User: The target is a histidine-containing phosphotransfer protein from Rhynchospora: MPPRALSLAERRTMQRDNDRLLGALAQEGLLNHSTYQEFKEVVEDLGIAHGFVIQFFTTADEPINEMRKILSERSAVIDQDKMALQLSHIREPSDLFGMTKVSRACQAIRVAYQANDKERCLTCIRELKNDIAYVKPRLHQLISYERNIRDAGGRI

The starting design is a 68-residue minibinder: VDIDEFAERIMDYFARFAAAYNSGSGDEDLQEDHAELREAISGLSEDEKEELKDKLLELFDRRLRGRR

Here is the predicted structure of the unmutated complex.
Amino acid sequence: MPPRALSLAERRTMQRDNDRLLGALAQEGLLNHSTYQEFKEVVEDLGIAHGFVIQFFTTADEPINEMRKILSERSAVIDQDKMALQLSHIREPSDLFGMTKVSRACQAIRVAYQANDKERCLTCIRELKNDIAYVKPRLHQLISYERNIRDAGGRI
Amino acid sequence: VDIDEFAERIMDYFARFAAAYNSGSGDEDLQEDHAELREAISGLSEDEKEELKDKLLELFDRRLRGRR
């Protein structure tokens, strides 16, 4: 006996809602759909892709705080190597998942420290933090839909 | 199968995938590697899959924290 009686109509509604969310994210420039799907597909049989995304959002404040620390040093010259290292902890996962707006915010920070402009770096870091905070609940919602659809489809 | 080596192959693929996305330059082998990695993972025993999962989460955590 199926313990969950999920109708065909209910499954179609869940899939439609998921497609709408993906479309909205892509139209807002928040998520590259094909990049995100390719990332998930490689490890599909392991089922760990969602864990990677969630772990990124859990740890993203650490490199942001480290960049602020680097910029608080008295030297007028920004330590570009230290900045690049900390920024990579956000940029590389963002590129992997296809989080386009976050990736672009990382590029703005790079341009700022290459210009040795501390005030612009701090402004761009605030924008990066805001972009991460904006995309995080939307990615969690997407993951929730994806998990629910997988569970429903795995029973049919 | 050497699970540590396989995990490193997967992480190398992810780094190359992210680099291609960021630069717009193709890495010619990415589609072949994608298919090969998917097939190799599907061929693992359940115990091997669990070991691979644990290793991948460990390696990914290190990259998020800047440890190499």

How does it sit on the target?

Reply: Its three helices lie against a helical surface. Binder F14, F17 and F60 cover a hydrophobic patch that includes target F39, F52, L96 and F97, while binder R38, R65 and R68 pair with target E44, E62 and E92. These structures and all effects on binding are a prediction model's guesses, presumably reasonable but not measured.

User: Binder F60, in helix 3, rests against target F52 and F97. Does F60→L make this a better binder?

Reply: No, a far worse one is predicted. Leucine reaches target F52 but not F97, and binder F17 and A18 lose target L96. A branched side chain may fill this space less well than a flat ring.

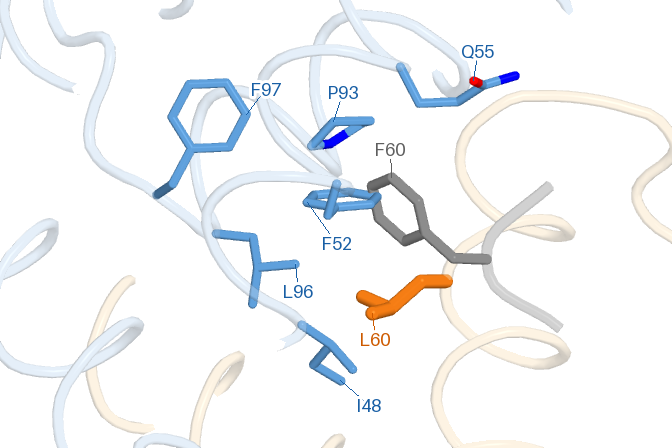
F60→L near target F52 and F97, with the old side chain gray, the new one orange and target residues blue. Only one of the repeated predictions is pictured each time, with dashes for its possible hydrogen bonds; the discussion ignores those that don't recur across predictions.

User: Binder R68, in the tail, pairs with target E92. With F60→L + R68→Y, is binding tightened or loosened?

Reply: Greatly loosened, by the look of the prediction. Leucine again misses target F97, and tyrosine finds no steady partner, although binder R63 takes over the salt bridge. F60→L alone could explain the loss.

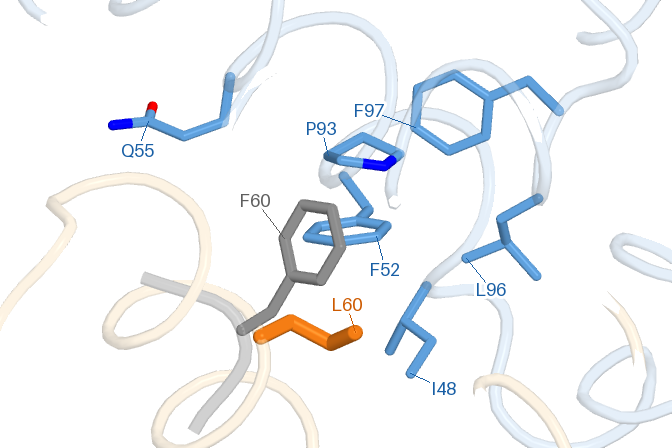
F60→L among target F52, L96 and F97.

User: Binder R63, in helix 3, grazes target H89, and the backbone of tail residue G66 hydrogen-bonds to it. Say what R63→H + G66→N does to the interaction.

Reply: Nothing notable; the modelled interaction holds. Binder H63 hydrogen-bonds to target E92, but the bond to H89 and binder R68's salt bridge disappear, perhaps cancelling the gain.

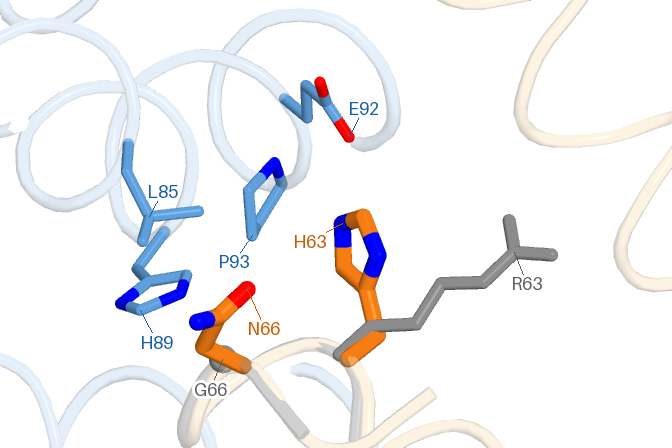
R63→H + G66→N near target H89 and E92.

User: Back to binder F60, against target F52 and F97. Does binding get worse or better with the F60→H variant?

Reply: Better, the prediction says, so this becomes the parent sequence. Histidine keeps target F52, gives up F97 and hydrogen-bonds to Q55. Binder M11 now reaches target F52, and binder L57 adds target G51 and Q55. Unlike leucine, histidine offers a flat ring with a polar edge, which probably suits this spot.

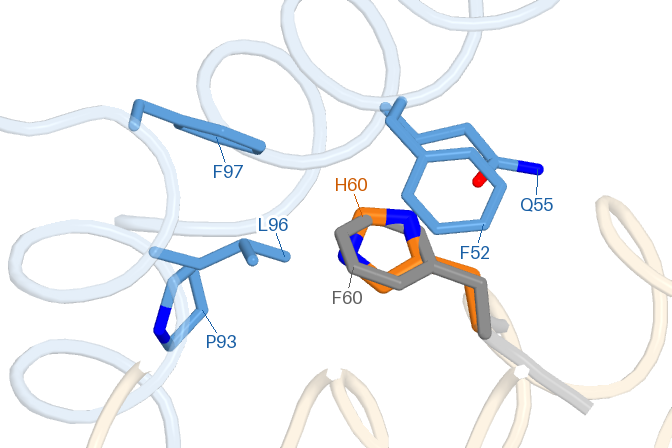
F60→H near target F52, Q55 and F97.

User: Binder F17, in helix 1, touches target T35, E38 and L96; binder L64, in helix 3, touches target Q55, F56 and P93. Does F17→M + L64→A make this a weaker binder?

Reply: Yes, it is predicted to be much weaker. Methionine trades target T35 for F39, while alanine only skims the surface. Losing leucine's hydrophobic bulk is a plausible cause, though neither edit is tested alone.

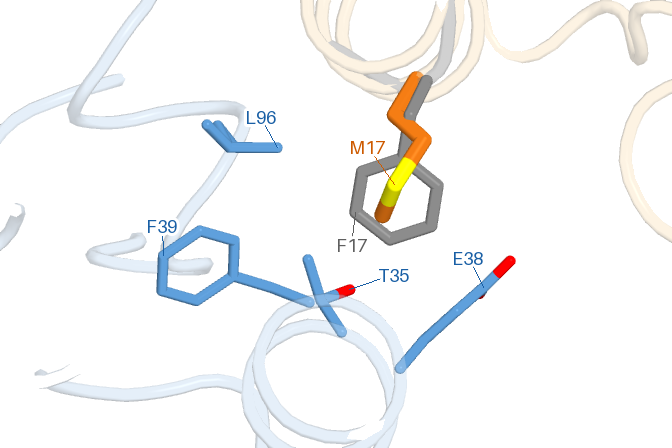
F17→M near target T35, E38, F39 and L96.

User: Binder A18, in helix 1, lies against target D95 and L96; binder L56, in helix 3, against target I48 and F52. Should A18→N + L56→V be considered a gain-of-binding variant?

Reply: No, it loses a great deal of predicted binding. Valine keeps both partners, but asparagine moves to target E92, and binder M11 and Y21 lose contacts. Crowding at position 18 may contribute, as may the shorter valine.

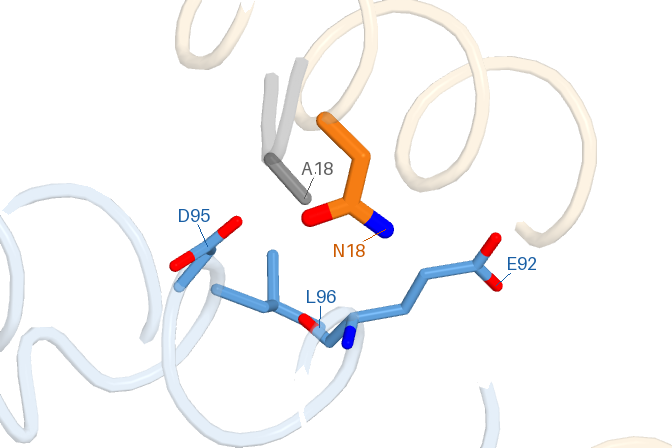
A18→N near target E92, D95 and L96.

User: Binder L57, in helix 3, touches target G51 and F52, and its backbone bonds to Q55. Does L57→K make this a better binder?

Reply: No, a far worse one in the model. Lysine retains only target F52, the binder shifts, and helix 1 loses contacts with target L96. A charge probably fits poorly on this nonpolar surface.

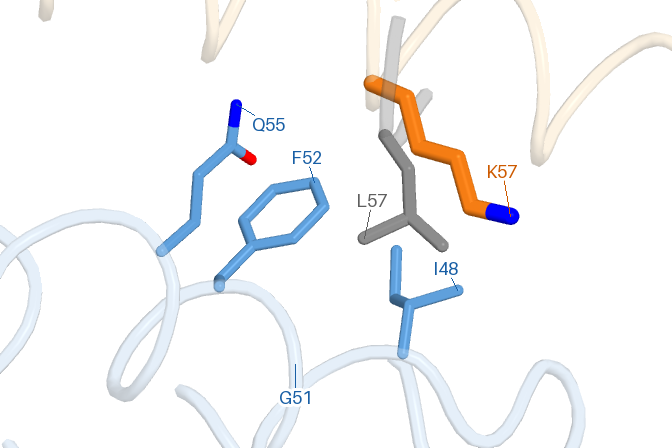
L57→K near target G51, F52 and Q55.

User: Binder R38, in helix 2, touches target E41 and V42, bonds to E41's backbone and pairs with E44. Binder R63 grazes target H89. With R38→S + R63→K, is binding tightened or loosened?

Reply: Sharply loosened, going by the prediction. The binder cannot be placed reliably, so there are no new contacts to interpret. Serine lacks arginine's reach and charge, making R38→S the likelier, though unproven, cause.

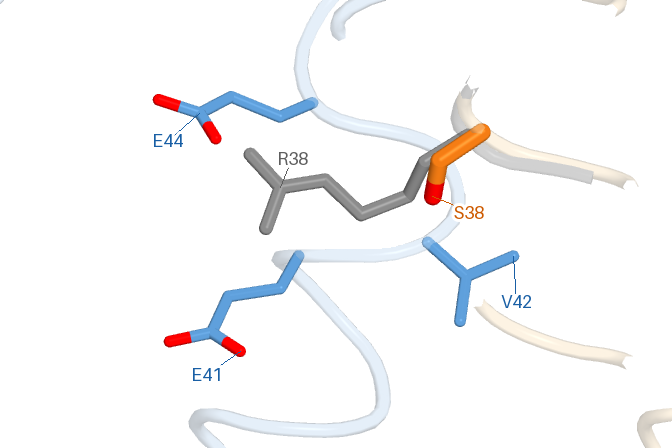
R38→S near target E41, V42 and E44, with the variant laid onto the parent's pose.

User: Binder Y21, in helix 1, touches target N32, T35, D95 and G98 and hydrogen-bonds to T100. Binder K53, in helix 3, lies on target L46 and I48. Say what Y21→K + K53→A does to the interaction.

Reply: It tightens the predicted interaction, and both edits join F60→H in the parent sequence. Binder K21 keeps target T35 and forms a salt bridge with E38, while alanine hardly reaches the old partners. The new charge pair may help, but the two edits' effects cannot be separated.

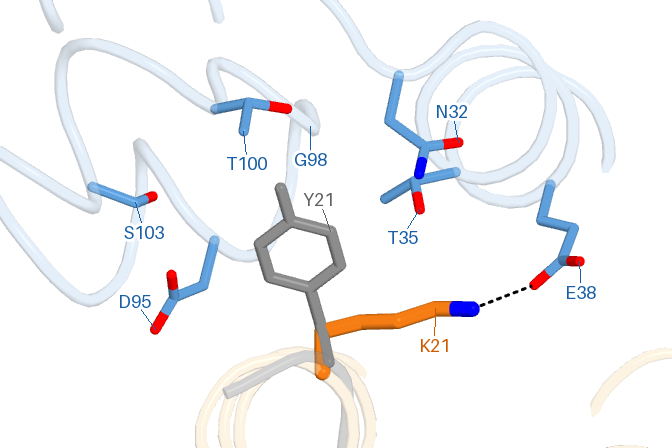
Y21→K near target T35, E38, D95 and T100.

User: Binder L56 touches target I48 and F52, and binder L64 now touches target Q55, F56, T59 and P93. Does binding get worse or better with L56→F + L64→V?

Reply: Much worse is the expectation. Phenylalanine keeps only target I48; valine keeps T59 and adds a backbone bond to H89. Binder M11 and F14 also lose target F52. The leucines' shape seems to matter beyond their hydrophobicity, though either edit could be responsible.

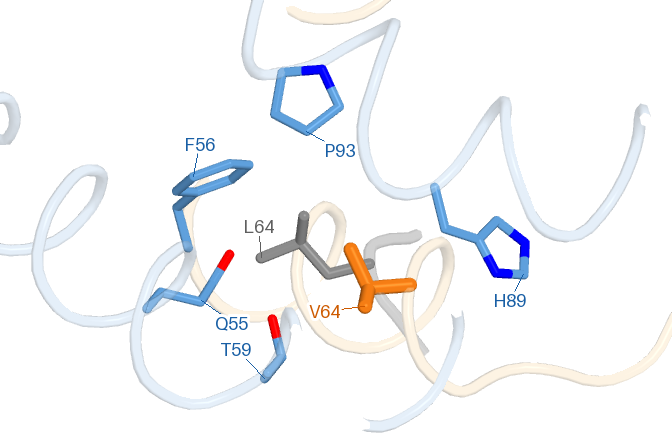
L64→V near target Q55, F56, T59 and H89.

User: Binder K21 touches target T35 and pairs with E38, while binder A53 brushes target L46 and I48. Does K21→Q + A53→S make this a weaker binder?

Reply: No, computed binding is about unchanged, and the parent sequence stays. Glutamine hydrogen-bonds to target T35, possibly making up for the lost salt bridge, while serine remains peripheral.

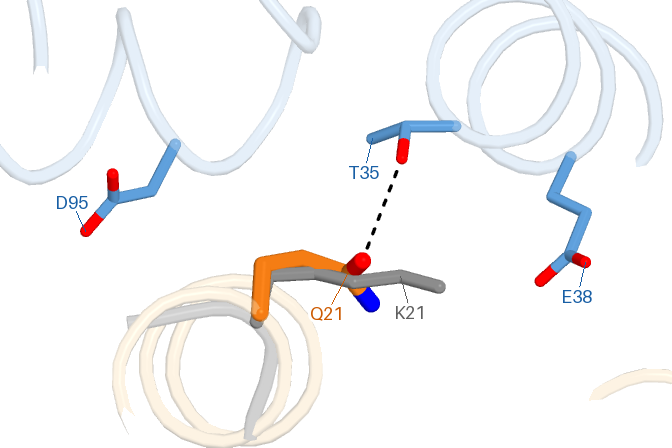
K21→Q near target T35 and E38.

User: Binder A18 now sits against target E92, D95 and L96. Should A18→G count as a gain-of-binding variant?

Reply: No, it is predicted to be neutral. Glycine makes little contact, but binder F17 gains target F39 and binder N22 gains target D95, which may compensate.

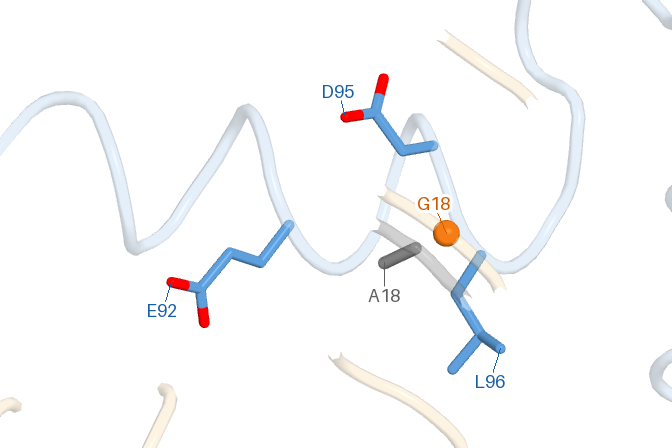
A18→G near target E92, D95 and L96.

User: With binder A18 in that same spot and K21 beside target T35 and E38, does A18→L + K21→L make a better binder?

Reply: No, a worse one, as modelled. Binder L18 misses target L96, and binder L21 loses the salt bridge. Either could matter: position 18 seems to prefer small residues, and position 21 polar groups.

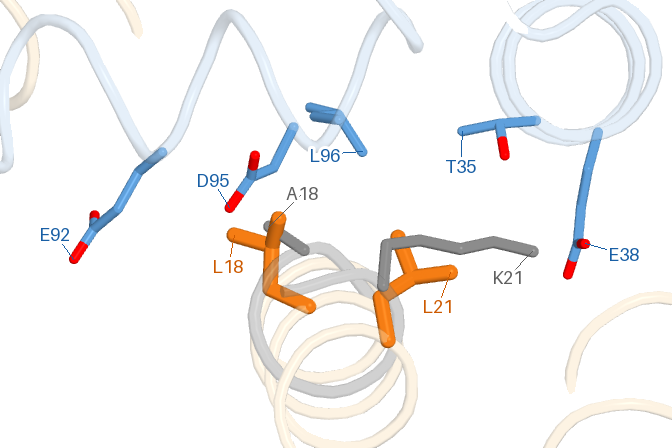
A18→L + K21→L near target T35, E38, D95 and L96.

User: Binder N22, in helix 1, only brushes target R91 and D95, as binder A53 does target L46 and I48. With N22→H + A53→S, is binding tightened or loosened?

Reply: Seemingly neither, in the prediction. Histidine lies against target R91 and hydrogen-bonds to D95, and serine meets target I48. The contacts do not explain why no gain follows.

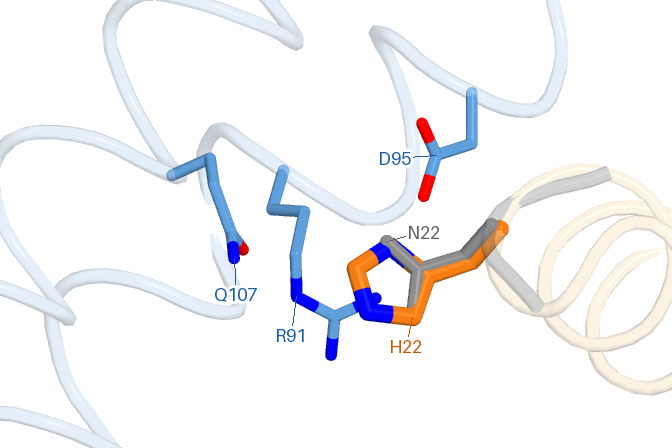
N22→H near target R91 and D95.

User: Binder R65, ending helix 3, touches target T59 and pairs with E62. Say what R65→S does to the interaction.

Reply: The interaction is expected to hold. Serine has no lasting contact, so the salt bridge probably adds little, perhaps because water competes for it.

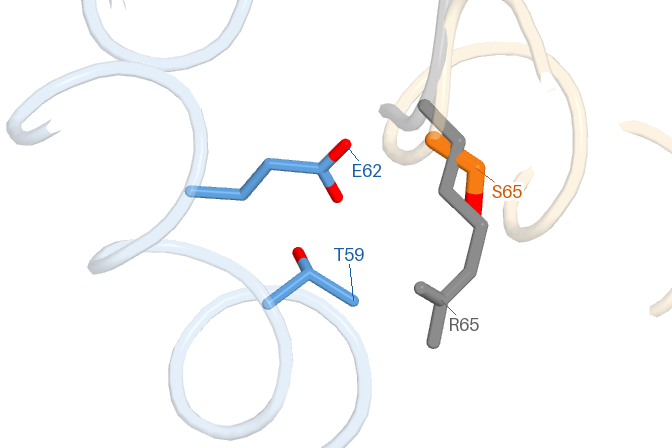
R65→S near target T59 and E62.

User: Binder N22 grazes target R91 and D95, and binder E28, in helix 2, has no steady partner. Does binding get worse or better with N22→A + E28→A?

Reply: Most likely neither, according to the model. Binder A22 skims target D95 and binder A28 stays unengaged, suggesting that neither position bears much load.

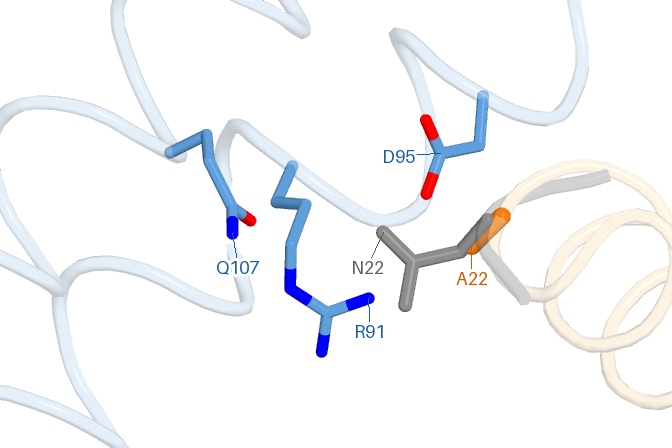
N22→A near target R91 and D95.

User: Which design comes out best overall?

Reply: The one carrying F60→H + Y21→K + K53→A, predicted to bind better than the start and with a confidently modelled interface: VDIDEFAERIMDYFARFAAAKNSGSGDEDLQEDHAELREAISGLSEDEKEELADKLLELHDRRLRGRR

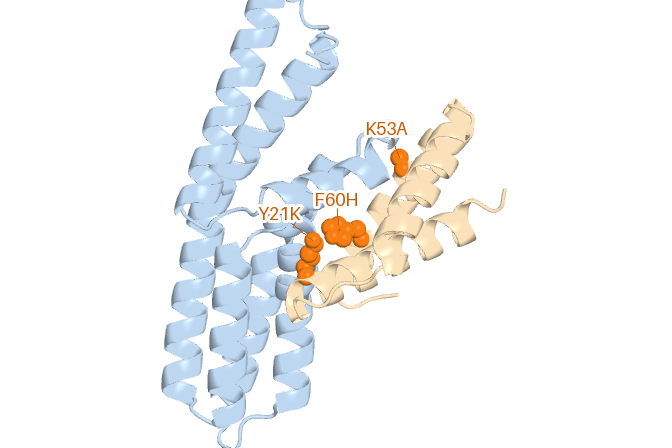
The final complex, with the target pale blue, the binder pale orange and side chains that differ from the start as orange spheres.

User: What does this target want from a binder?

Reply: The predictions favor a closely fitted hydrophobic center with polar partners around it. Binder F14 and F17 cover the patch around target F39 and L96, although F14 is never varied. Leucines at binder positions 56, 57 and 64 follow target I48, F52 and F56. Position 60 does best with histidine, a ring that also bonds to target Q55.

Around that center, they favor arginine at 38 facing target E44, lysine or glutamine at 21 near target T35 and E38, and alanine or glycine at 18. Small residues suffice at 53, while 22, 28 and 65 tolerate the changes tried.

They argue most directly against leucine at 60 and lysine at 57. Larger residues at 18, smaller ones at 64, replacing leucine at 56 and serine at 38 also look unfavorable, though that evidence comes only from paired edits.